# Mutating a minibinder against an Acidobacteriota N-acetyltransferase domain-containing protein

Target sequence: MNLRIEPLTRIHNRKAFSCSDETVDQFLRQKAMQDQELDLSRTMVLTNTAHDPTGIIGYHTLAITQIPQEQIPNDRPKIKRGIPVILLGQLGIDSEYQGMGYGERMLTDAQSRVCDIAAKVGVRAMILDARTERLASWYESHGFIRLAGSMRMVKRIETIKLEFL

Starting minibinder: MSKEDRLMKGLLAYFKTGNKKRVKKLKSGDEEEIKKLAKMLIEVYQMTEEQFKKFVKLLEKNGVIDKEVEEKLKKIYEEYKKENQ

The two are predicted to dock like this:
Amino acid sequence: MNLRIEPLTRIHNRKAFSCSDETVDQFLRQKAMQDQELDLSRTMVLTNTAHDPTGIIGYHTLAITQIPQEQIPNDRPKIKRGIPVILLGQLGIDSEYQGMGYGERMLTDAQSRVCDIAAKVGVRAMILDARTERLASWYESHGFIRLAGSMRMVKRIETIKLEFL
Amino acid sequence: MSKEDRLMKGLLAYFKTGNKKRVKKLKSGDEEEIKKLAKMLIEVYQMTEEQFKKFVKLLEKNGVIDKEVEEKLKKIYEEYKKENQ
């Protein structure tokens, strides 16, 4: 077994990927490469090069965006401008690999990469929109805080740094 | 700090604060959960023997697992090594 987390390229078999969430499947198949080529996001894939170097076990997509400060719980001092954050736009694990820890591995990788980004530019939080209540609970176990009345979840850069640095 | 060390710290934080159900099973000596954890560290995180021993020691020191579970995990790693030499 030789697992790698590497940039998505055209050698990767996007068509075969299925995580049982059609939106997540279709993003990888139809949008991930296009968005990456337009510099709108970056997609990382998990592969096993000892078995099938083109097979995608899982992936995540990161992008930069801005949010109102009110979406960051207890954020101080008051800042009137839009707050720069990293969006975890997509996270998917192929159905055959679910329940084995690969989701945790990919989310841990994403947060580690957010630390690298934050060392070079201003990033105040990592955000995502959970697709189900079950996934929201899973993200909460990883320190994300759910906004009231919303599927949006936020983890402050301070918390990520304390956990990883 | 190496990339590997950073990932180990993040994983430890997850067990310390967010993985309560799994931690409860580990503390009760659940053999299936112990095997699943070892498999995750070996296969998913691809830890070397040194990294594995260091990480399970950190889990023990931080109260995530007890000494008995630490020794069971190290034994599982030794069996993995023999099967994959």

The site on this N-acetyltransferase domain-containing protein centers on a helix running through Arg105, Thr108, Ser112 and Asp116. Around it lie the target's N-terminal residues, Ser141 and His142, and its C-terminal Glu163, Phe164 and Leu165. The 85-residue binder approaches with helix 1, helix 3 and adjoining loops.

All structures and effects on binding here come from computation, not experiment. Each design mutates the parent, the best design so far.

## Arginine 6 to glutamine, lysine 9 to phenylalanine

What happens when both basic residues in helix 1 become neutral?

The pair is expected to reduce affinity. Binder Gln6 still hydrogen-bonds to target Ser112 but loses arginine's salt bridge to Asp116, which binder Lys3 takes over. Phe9 gives up lysine's hydrogen bond to the target's Leu165 backbone. Either loss could be responsible.

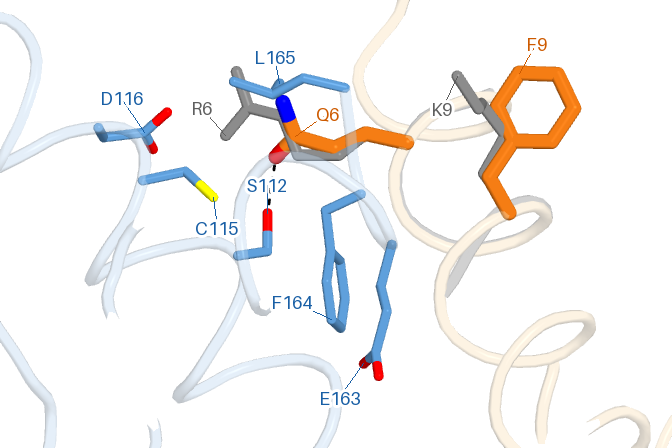
Arginine 6 to glutamine and lysine 9 to phenylalanine, with old side chains gray, new ones orange, and target residues including Ser112, Asp116 and Leu165 blue. Each close-up shows one of several predicted models, with close polar atoms joined by dashes; the text counts only contacts that most of the models share.

## Lysine 3 to tyrosine, leucine 7 to glutamine

How does helix 1 fare with these two substitutions?

Together they are expected to enhance affinity, and this design becomes the parent. Binder Lys3 had no stable contact, whereas Tyr3 hydrogen-bonds to target Arg105 and Asp109. Leu7 simply rested against target Thr108; Gln7 keeps that contact and hydrogen-bonds to Arg105, Thr108 and Ser112. Both seem suited to this polar helix face, though their contributions cannot be separated.

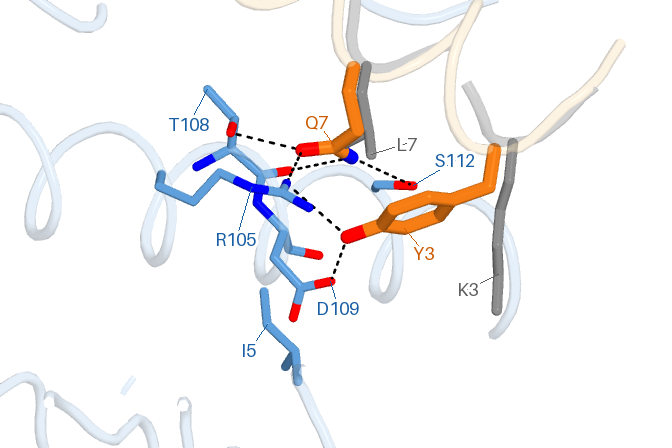
Lysine 3 to tyrosine and leucine 7 to glutamine, with target Arg105, Thr108, Asp109 and Ser112.

## Tyrosine 3 to glutamate, tyrosine 14 to arginine

What if both tyrosines of helix 1 become charged?

A large reduction in affinity is expected. Binder Glu3 loses the hydrogen bonds to target Arg105 and Asp109 and sits near the like-charged Asp116. Arg14 forms a salt bridge with target Glu104, but binder Gln7 and Tyr45 each lose a hydrogen bond to Thr108. Either mutation may contribute.

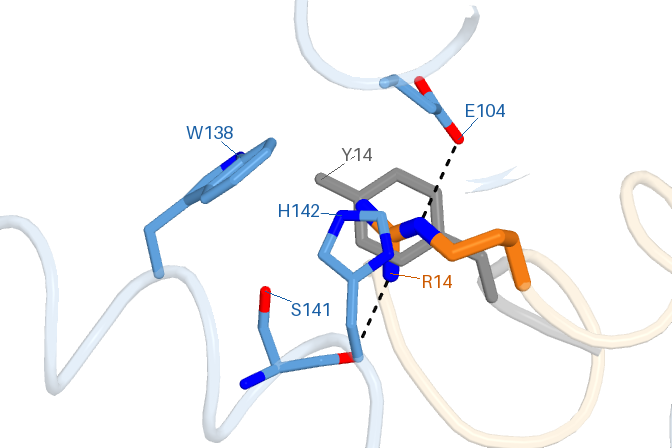
Tyrosine 14 to arginine, with target Glu104, Ser141 and His142.

## Glutamate 43 to valine

Does a hydrophobic residue at this spot in helix 3 matter?

Expected affinity is essentially unchanged, so the parent stays. Binder Glu43 only grazes target Met1 and Leu3. Valine settles against that methionine, a contact apparently too peripheral to count.

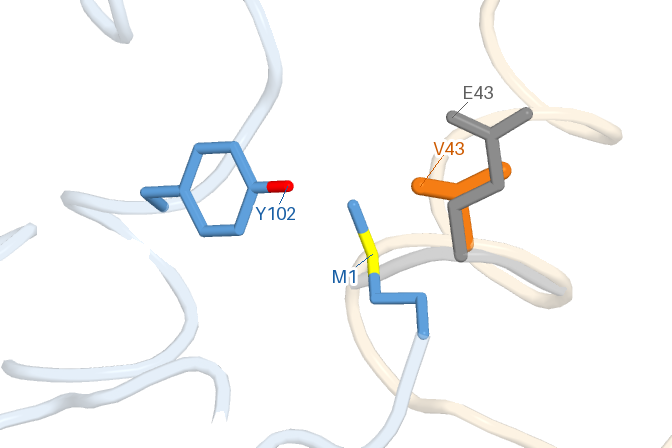
Glutamate 43 to valine, with target Met1 and Tyr102.

## Arginine 6 to glycine

What follows from removing this helix 1 side chain?

Affinity is expected to fall sharply. Binder Arg6 hydrogen-bonds to target Ser112, pairs with Asp116 and lies against Phe164 and Leu165. Glycine retains only a faint touch on Phe164, and may also loosen the helix. A new backbone hydrogen bond from binder Gly10 to target Glu163 does not compensate.

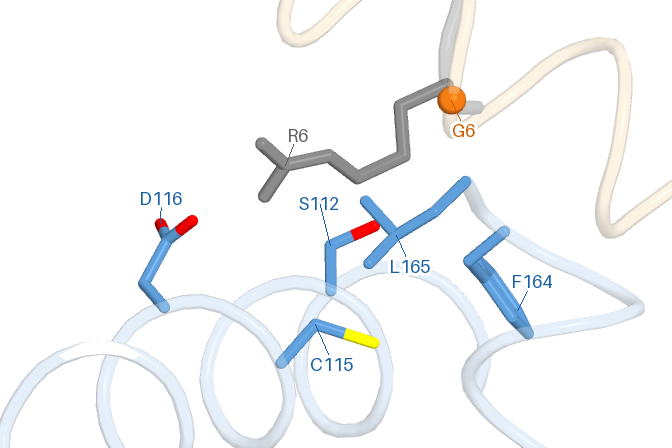
Arginine 6 to glycine, with target Ser112, Asp116, Phe164 and Leu165.

## Methionine 40 to leucine

How does a branched side chain do here in helix 3?

No real change in affinity is expected, and methionine is kept. Binder Met40 touches target Gly101 and Glu104, while leucine reaches only Gly101. The Glu104 contact appears dispensable.

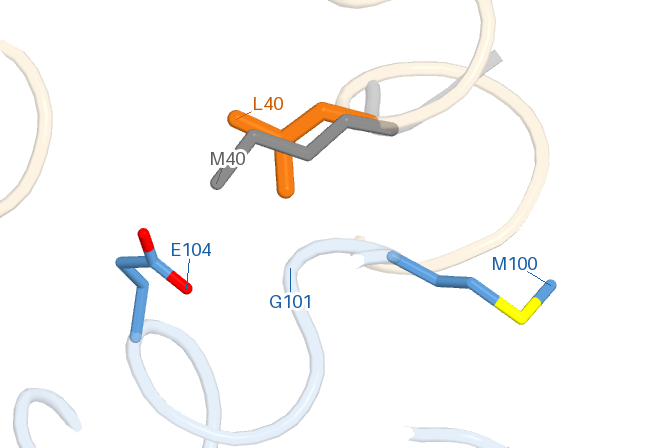
Methionine 40 to leucine, with target Gly101 and Glu104.

## Arginine 6 to tyrosine, glutamine 7 to glutamate

What comes of changing these helix 1 neighbors together?

This design is expected to reduce affinity greatly. It yields no reliable binding arrangement, so its contacts are unknown. Chemically, tyrosine cannot replace the salt bridge to target Asp116, and glutamate cannot donate the hydrogen bonds that glutamine can.

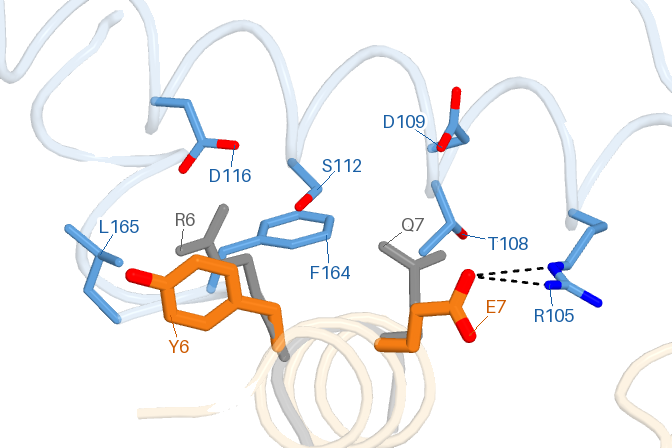
Arginine 6 to tyrosine and glutamine 7 to glutamate, with target Arg105, Thr108, Ser112 and Asp116.

## Tyrosine 14 to glutamine, tyrosine 45 to serine

How do smaller polar residues compare with these rings in helices 1 and 3?

They are expected to reduce affinity substantially. Binder Gln14 hydrogen-bonds to target Thr108 and His142 but no longer covers Glu104 and Ser141. Ser45 scarcely reaches target Arg105, which the ring lay against, and loses the bond to Thr108. Lost aromatic surface at one or both positions is a plausible cause.

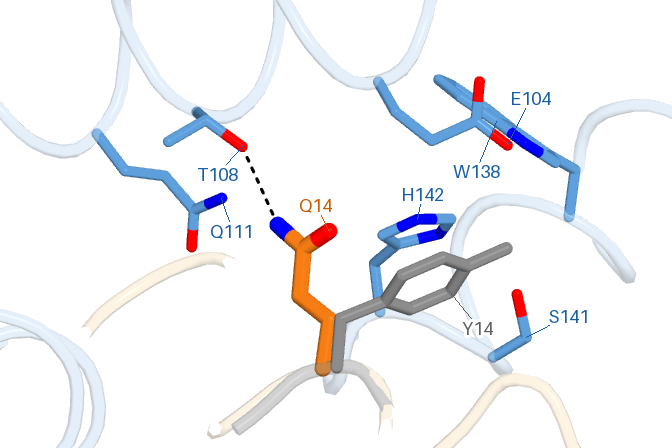
Tyrosine 14 to glutamine, with target Glu104, Thr108, Ser141 and His142.

## Arginine 6 to glutamate

What does reversing this charge do?

The expected result is far lower affinity, with no dependable placement of the binder. Glutamate would put a negative charge where arginine paired with target Asp116, so repulsion probably compounds the lost contacts.

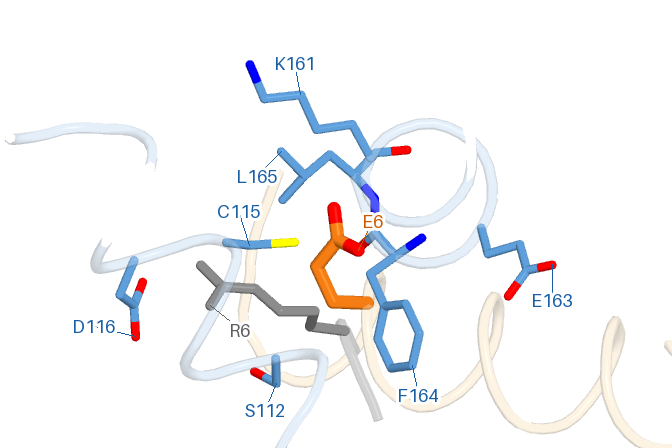
Arginine 6 to glutamate, overlaid on the parent's pose, with target Ser112, Asp116 and Phe164.

## Lysine 39 to tyrosine

Does a ring at this helix 3 position make a difference?

Affinity is expected to stay about level, and the parent stands. Neither side chain holds a lasting contact with the target, which likely explains the indifference.

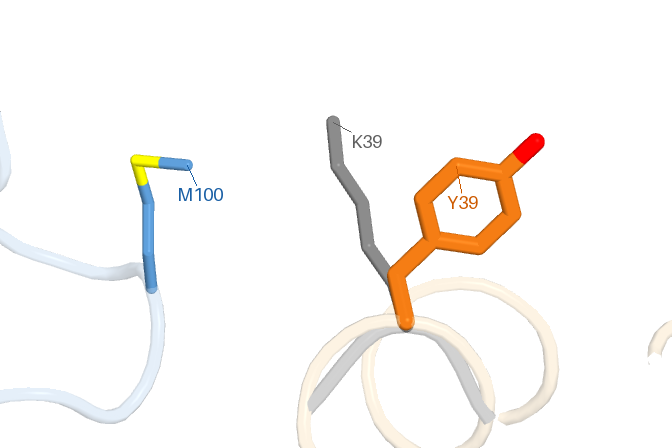
Lysine 39 to tyrosine, with target Met100.

## Tyrosine 14 to arginine

What does this mutation do by itself?

Even alone, it is expected to reduce affinity steeply. Binder Tyr14 lies across target Glu104, Ser141 and His142. Arginine adds a salt bridge to the first and hydrogen bonds to the others, but binder Gln7 loses a bond to target Thr108, and Met40 leaves Gly101. The ring's shape seems more valuable than the extra polar bonds.

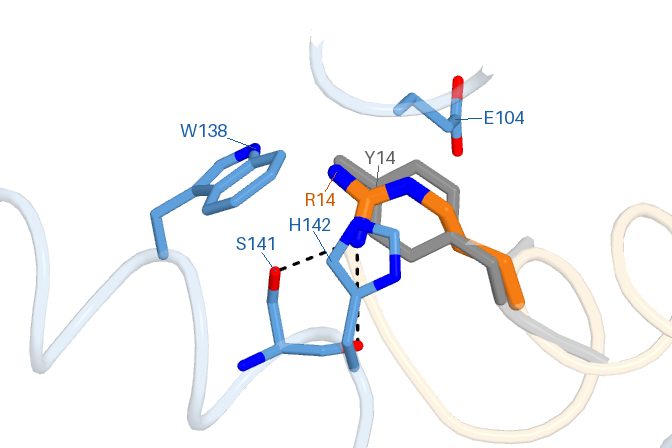
Tyrosine 14 to arginine, with target Glu104, Trp138, Ser141 and His142.

## Tyrosine 14 to leucine, glutamine 46 to histidine

What if helix 1 and the loop after helix 3 change together?

Much lower affinity is expected. Binder Leu14 keeps only target His142 among the ring's partners. His46 hydrogen-bonds to the backbone of target Met1, abandoning glutamine's hold on Leu3. This fits a preference for a ring at 14, although histidine may share the blame.

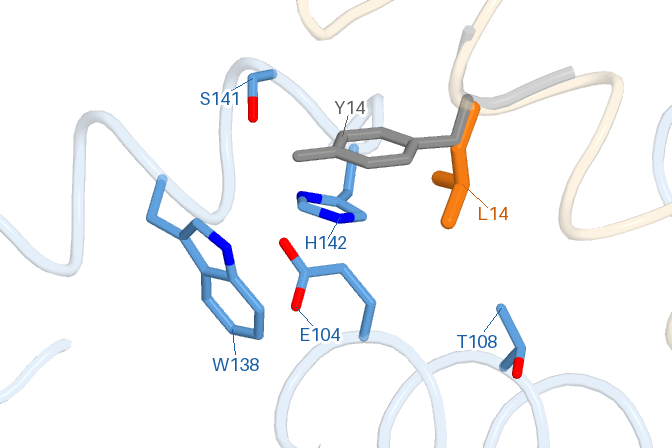
Tyrosine 14 to leucine, with target Glu104, Ser141 and His142.

## Lysine 9 to leucine, glutamine 46 to glycine

How does the binder respond to mutations facing both ends of the target chain?

The combination is expected to reduce affinity severely. Binder Leu9 contacts target Phe164 in place of Leu165, and Gly46 loses the hydrogen bond to target Leu3. Binder Gln7 and Tyr45 also lose bonds to Thr108, suggesting a wider shift that cannot be assigned to either mutation.

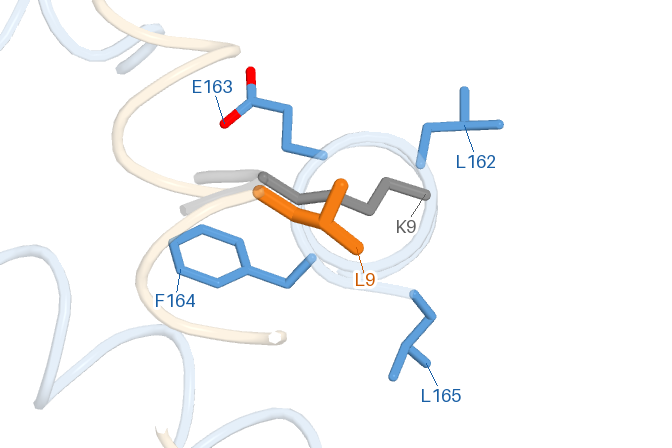
Lysine 9 to leucine, with target Phe164 and Leu165.

## Valine 44 to tyrosine

What happens with a larger residue here in helix 3?

Expected affinity drops heavily, and the complex cannot be modelled with confidence. Binder Val44 nestles among target Gly101, Tyr102 and Arg105, a space probably too tight for tyrosine.

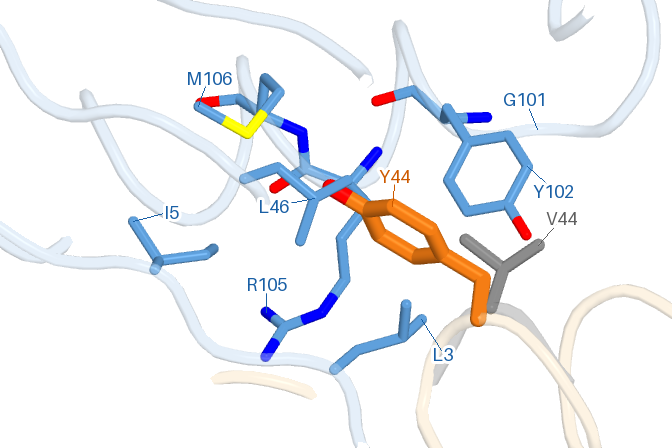
Valine 44 to tyrosine, overlaid on the parent's pose, with target Gly101, Tyr102 and Arg105.

## Lysine 9 to asparagine, leucine 11 to isoleucine

What is the effect of this helix 1 pair?

It is expected to leave affinity much the same, and is not carried forward. Binder Asn9 hydrogen-bonds to the backbone of target Phe164 instead of Leu165, and residue 11 has little contact either way. Binder Gln7 and Tyr45 lose bonds to target Thr108 here too, so those losses alone cannot explain the earlier declines.

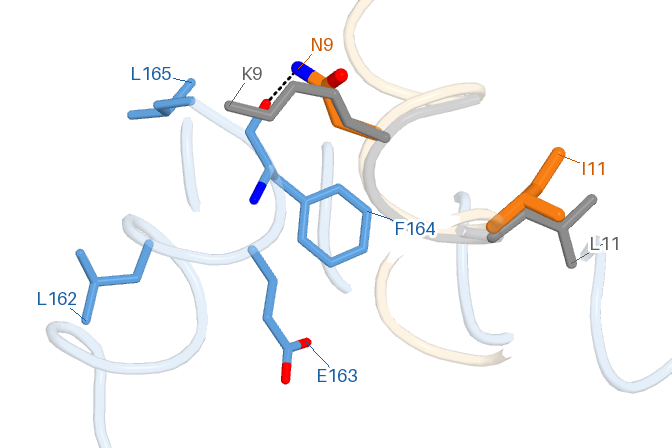
Lysine 9 to asparagine and leucine 11 to isoleucine, with target Phe164 and Leu165.

## Tyrosine 45 to phenylalanine

What does removing this hydroxyl from helix 3 do?

The mutation is expected to enhance affinity, giving a new parent. Binder Phe45 forgoes the hydrogen bond to target Thr108 but stays against Arg105 and adds contact with Glu104. The ring may sit better against their aliphatic stems without a hydroxyl to accommodate.

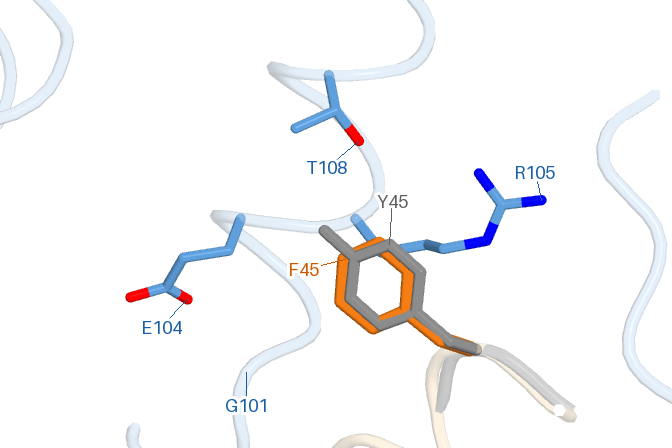
Tyrosine 45 to phenylalanine, with target Glu104, Arg105 and Thr108.

## Tyrosine 3 to threonine, arginine 6 to aspartate

How do shorter side chains fare early in helix 1?

A major loss of affinity is expected. Binder Thr3 no longer reaches target Arg105 or Asp109, and Asp6 trades the salt bridge for a like-charge approach to Asp116. The latter echoes glutamate at 6, though threonine may add to the cost.

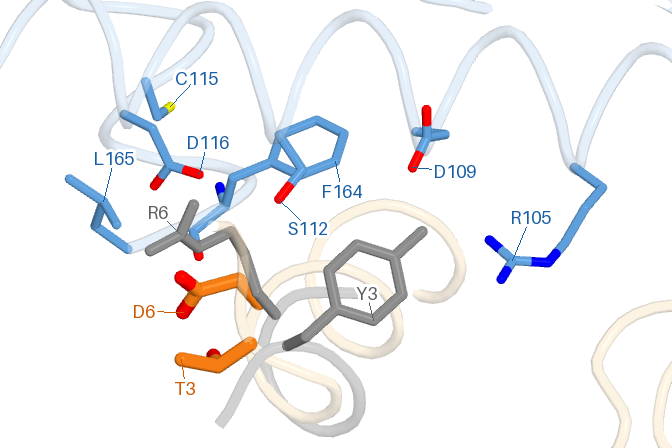
Tyrosine 3 to threonine and arginine 6 to aspartate, with target Arg105, Asp109 and Asp116.

## Glutamine 7 to tyrosine

How does a ring compare with this helix 1 amide?

Tyrosine is expected to reduce affinity. Binder Gln7 hydrogen-bonds to target Arg105 and Thr108, whereas Tyr7 merely brushes Phe164. The rigid ring apparently cannot reproduce the amide's fit, and glutamine stays.

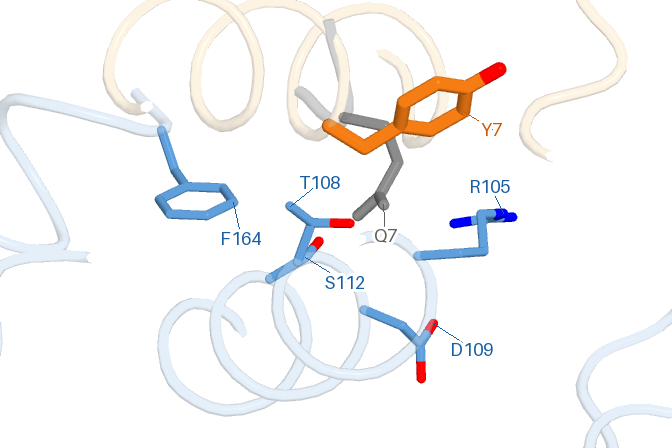
Glutamine 7 to tyrosine, with target Arg105, Thr108 and Phe164.

## The resulting design

The best design combines lysine 3 to tyrosine, leucine 7 to glutamine and tyrosine 45 to phenylalanine. Its interface is confidently modelled, and its expected affinity is far above that of the start.

Final sequence: MSYEDRQMKGLLAYFKTGNKKRVKKLKSGDEEEIKKLAKMLIEVFQMTEEQFKKFVKLLEKNGVIDKEVEEKLKKIYEEYKKENQ

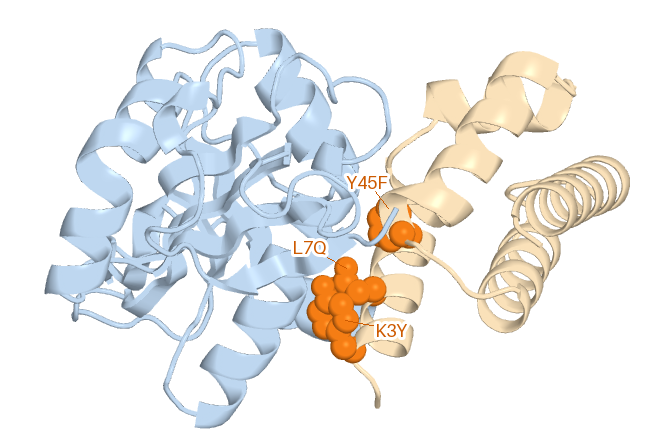
The final complex, with the target pale blue, the binder pale orange and side chains differing from the start as orange spheres.

## What does this target want from a binder?

In helix 1, the predictions favor arginine at 6, spanning target Ser112, Asp116, Phe164 and Leu165. They favor Tyr3 and Gln7 together as hydrogen-bonding partners for the target's central helix, and tyrosine at 14 against Glu104, Ser141 and His142.

In helix 3, they favor compact valine at 44 and phenylalanine at 45, both against target Arg105. Binder Gln46, which holds the backbone of target Leu3, looks worth keeping, though it is never mutated alone. Binder positions 39, 40 and 43 tolerate the substitutions tried, as do Asn9 and Ile11 together.

The predictions disfavor acidic residues near target Asp116, glycine at binder position 6, tyrosine at 7 or 44, and trading the ring at 14 for extra polar bonds.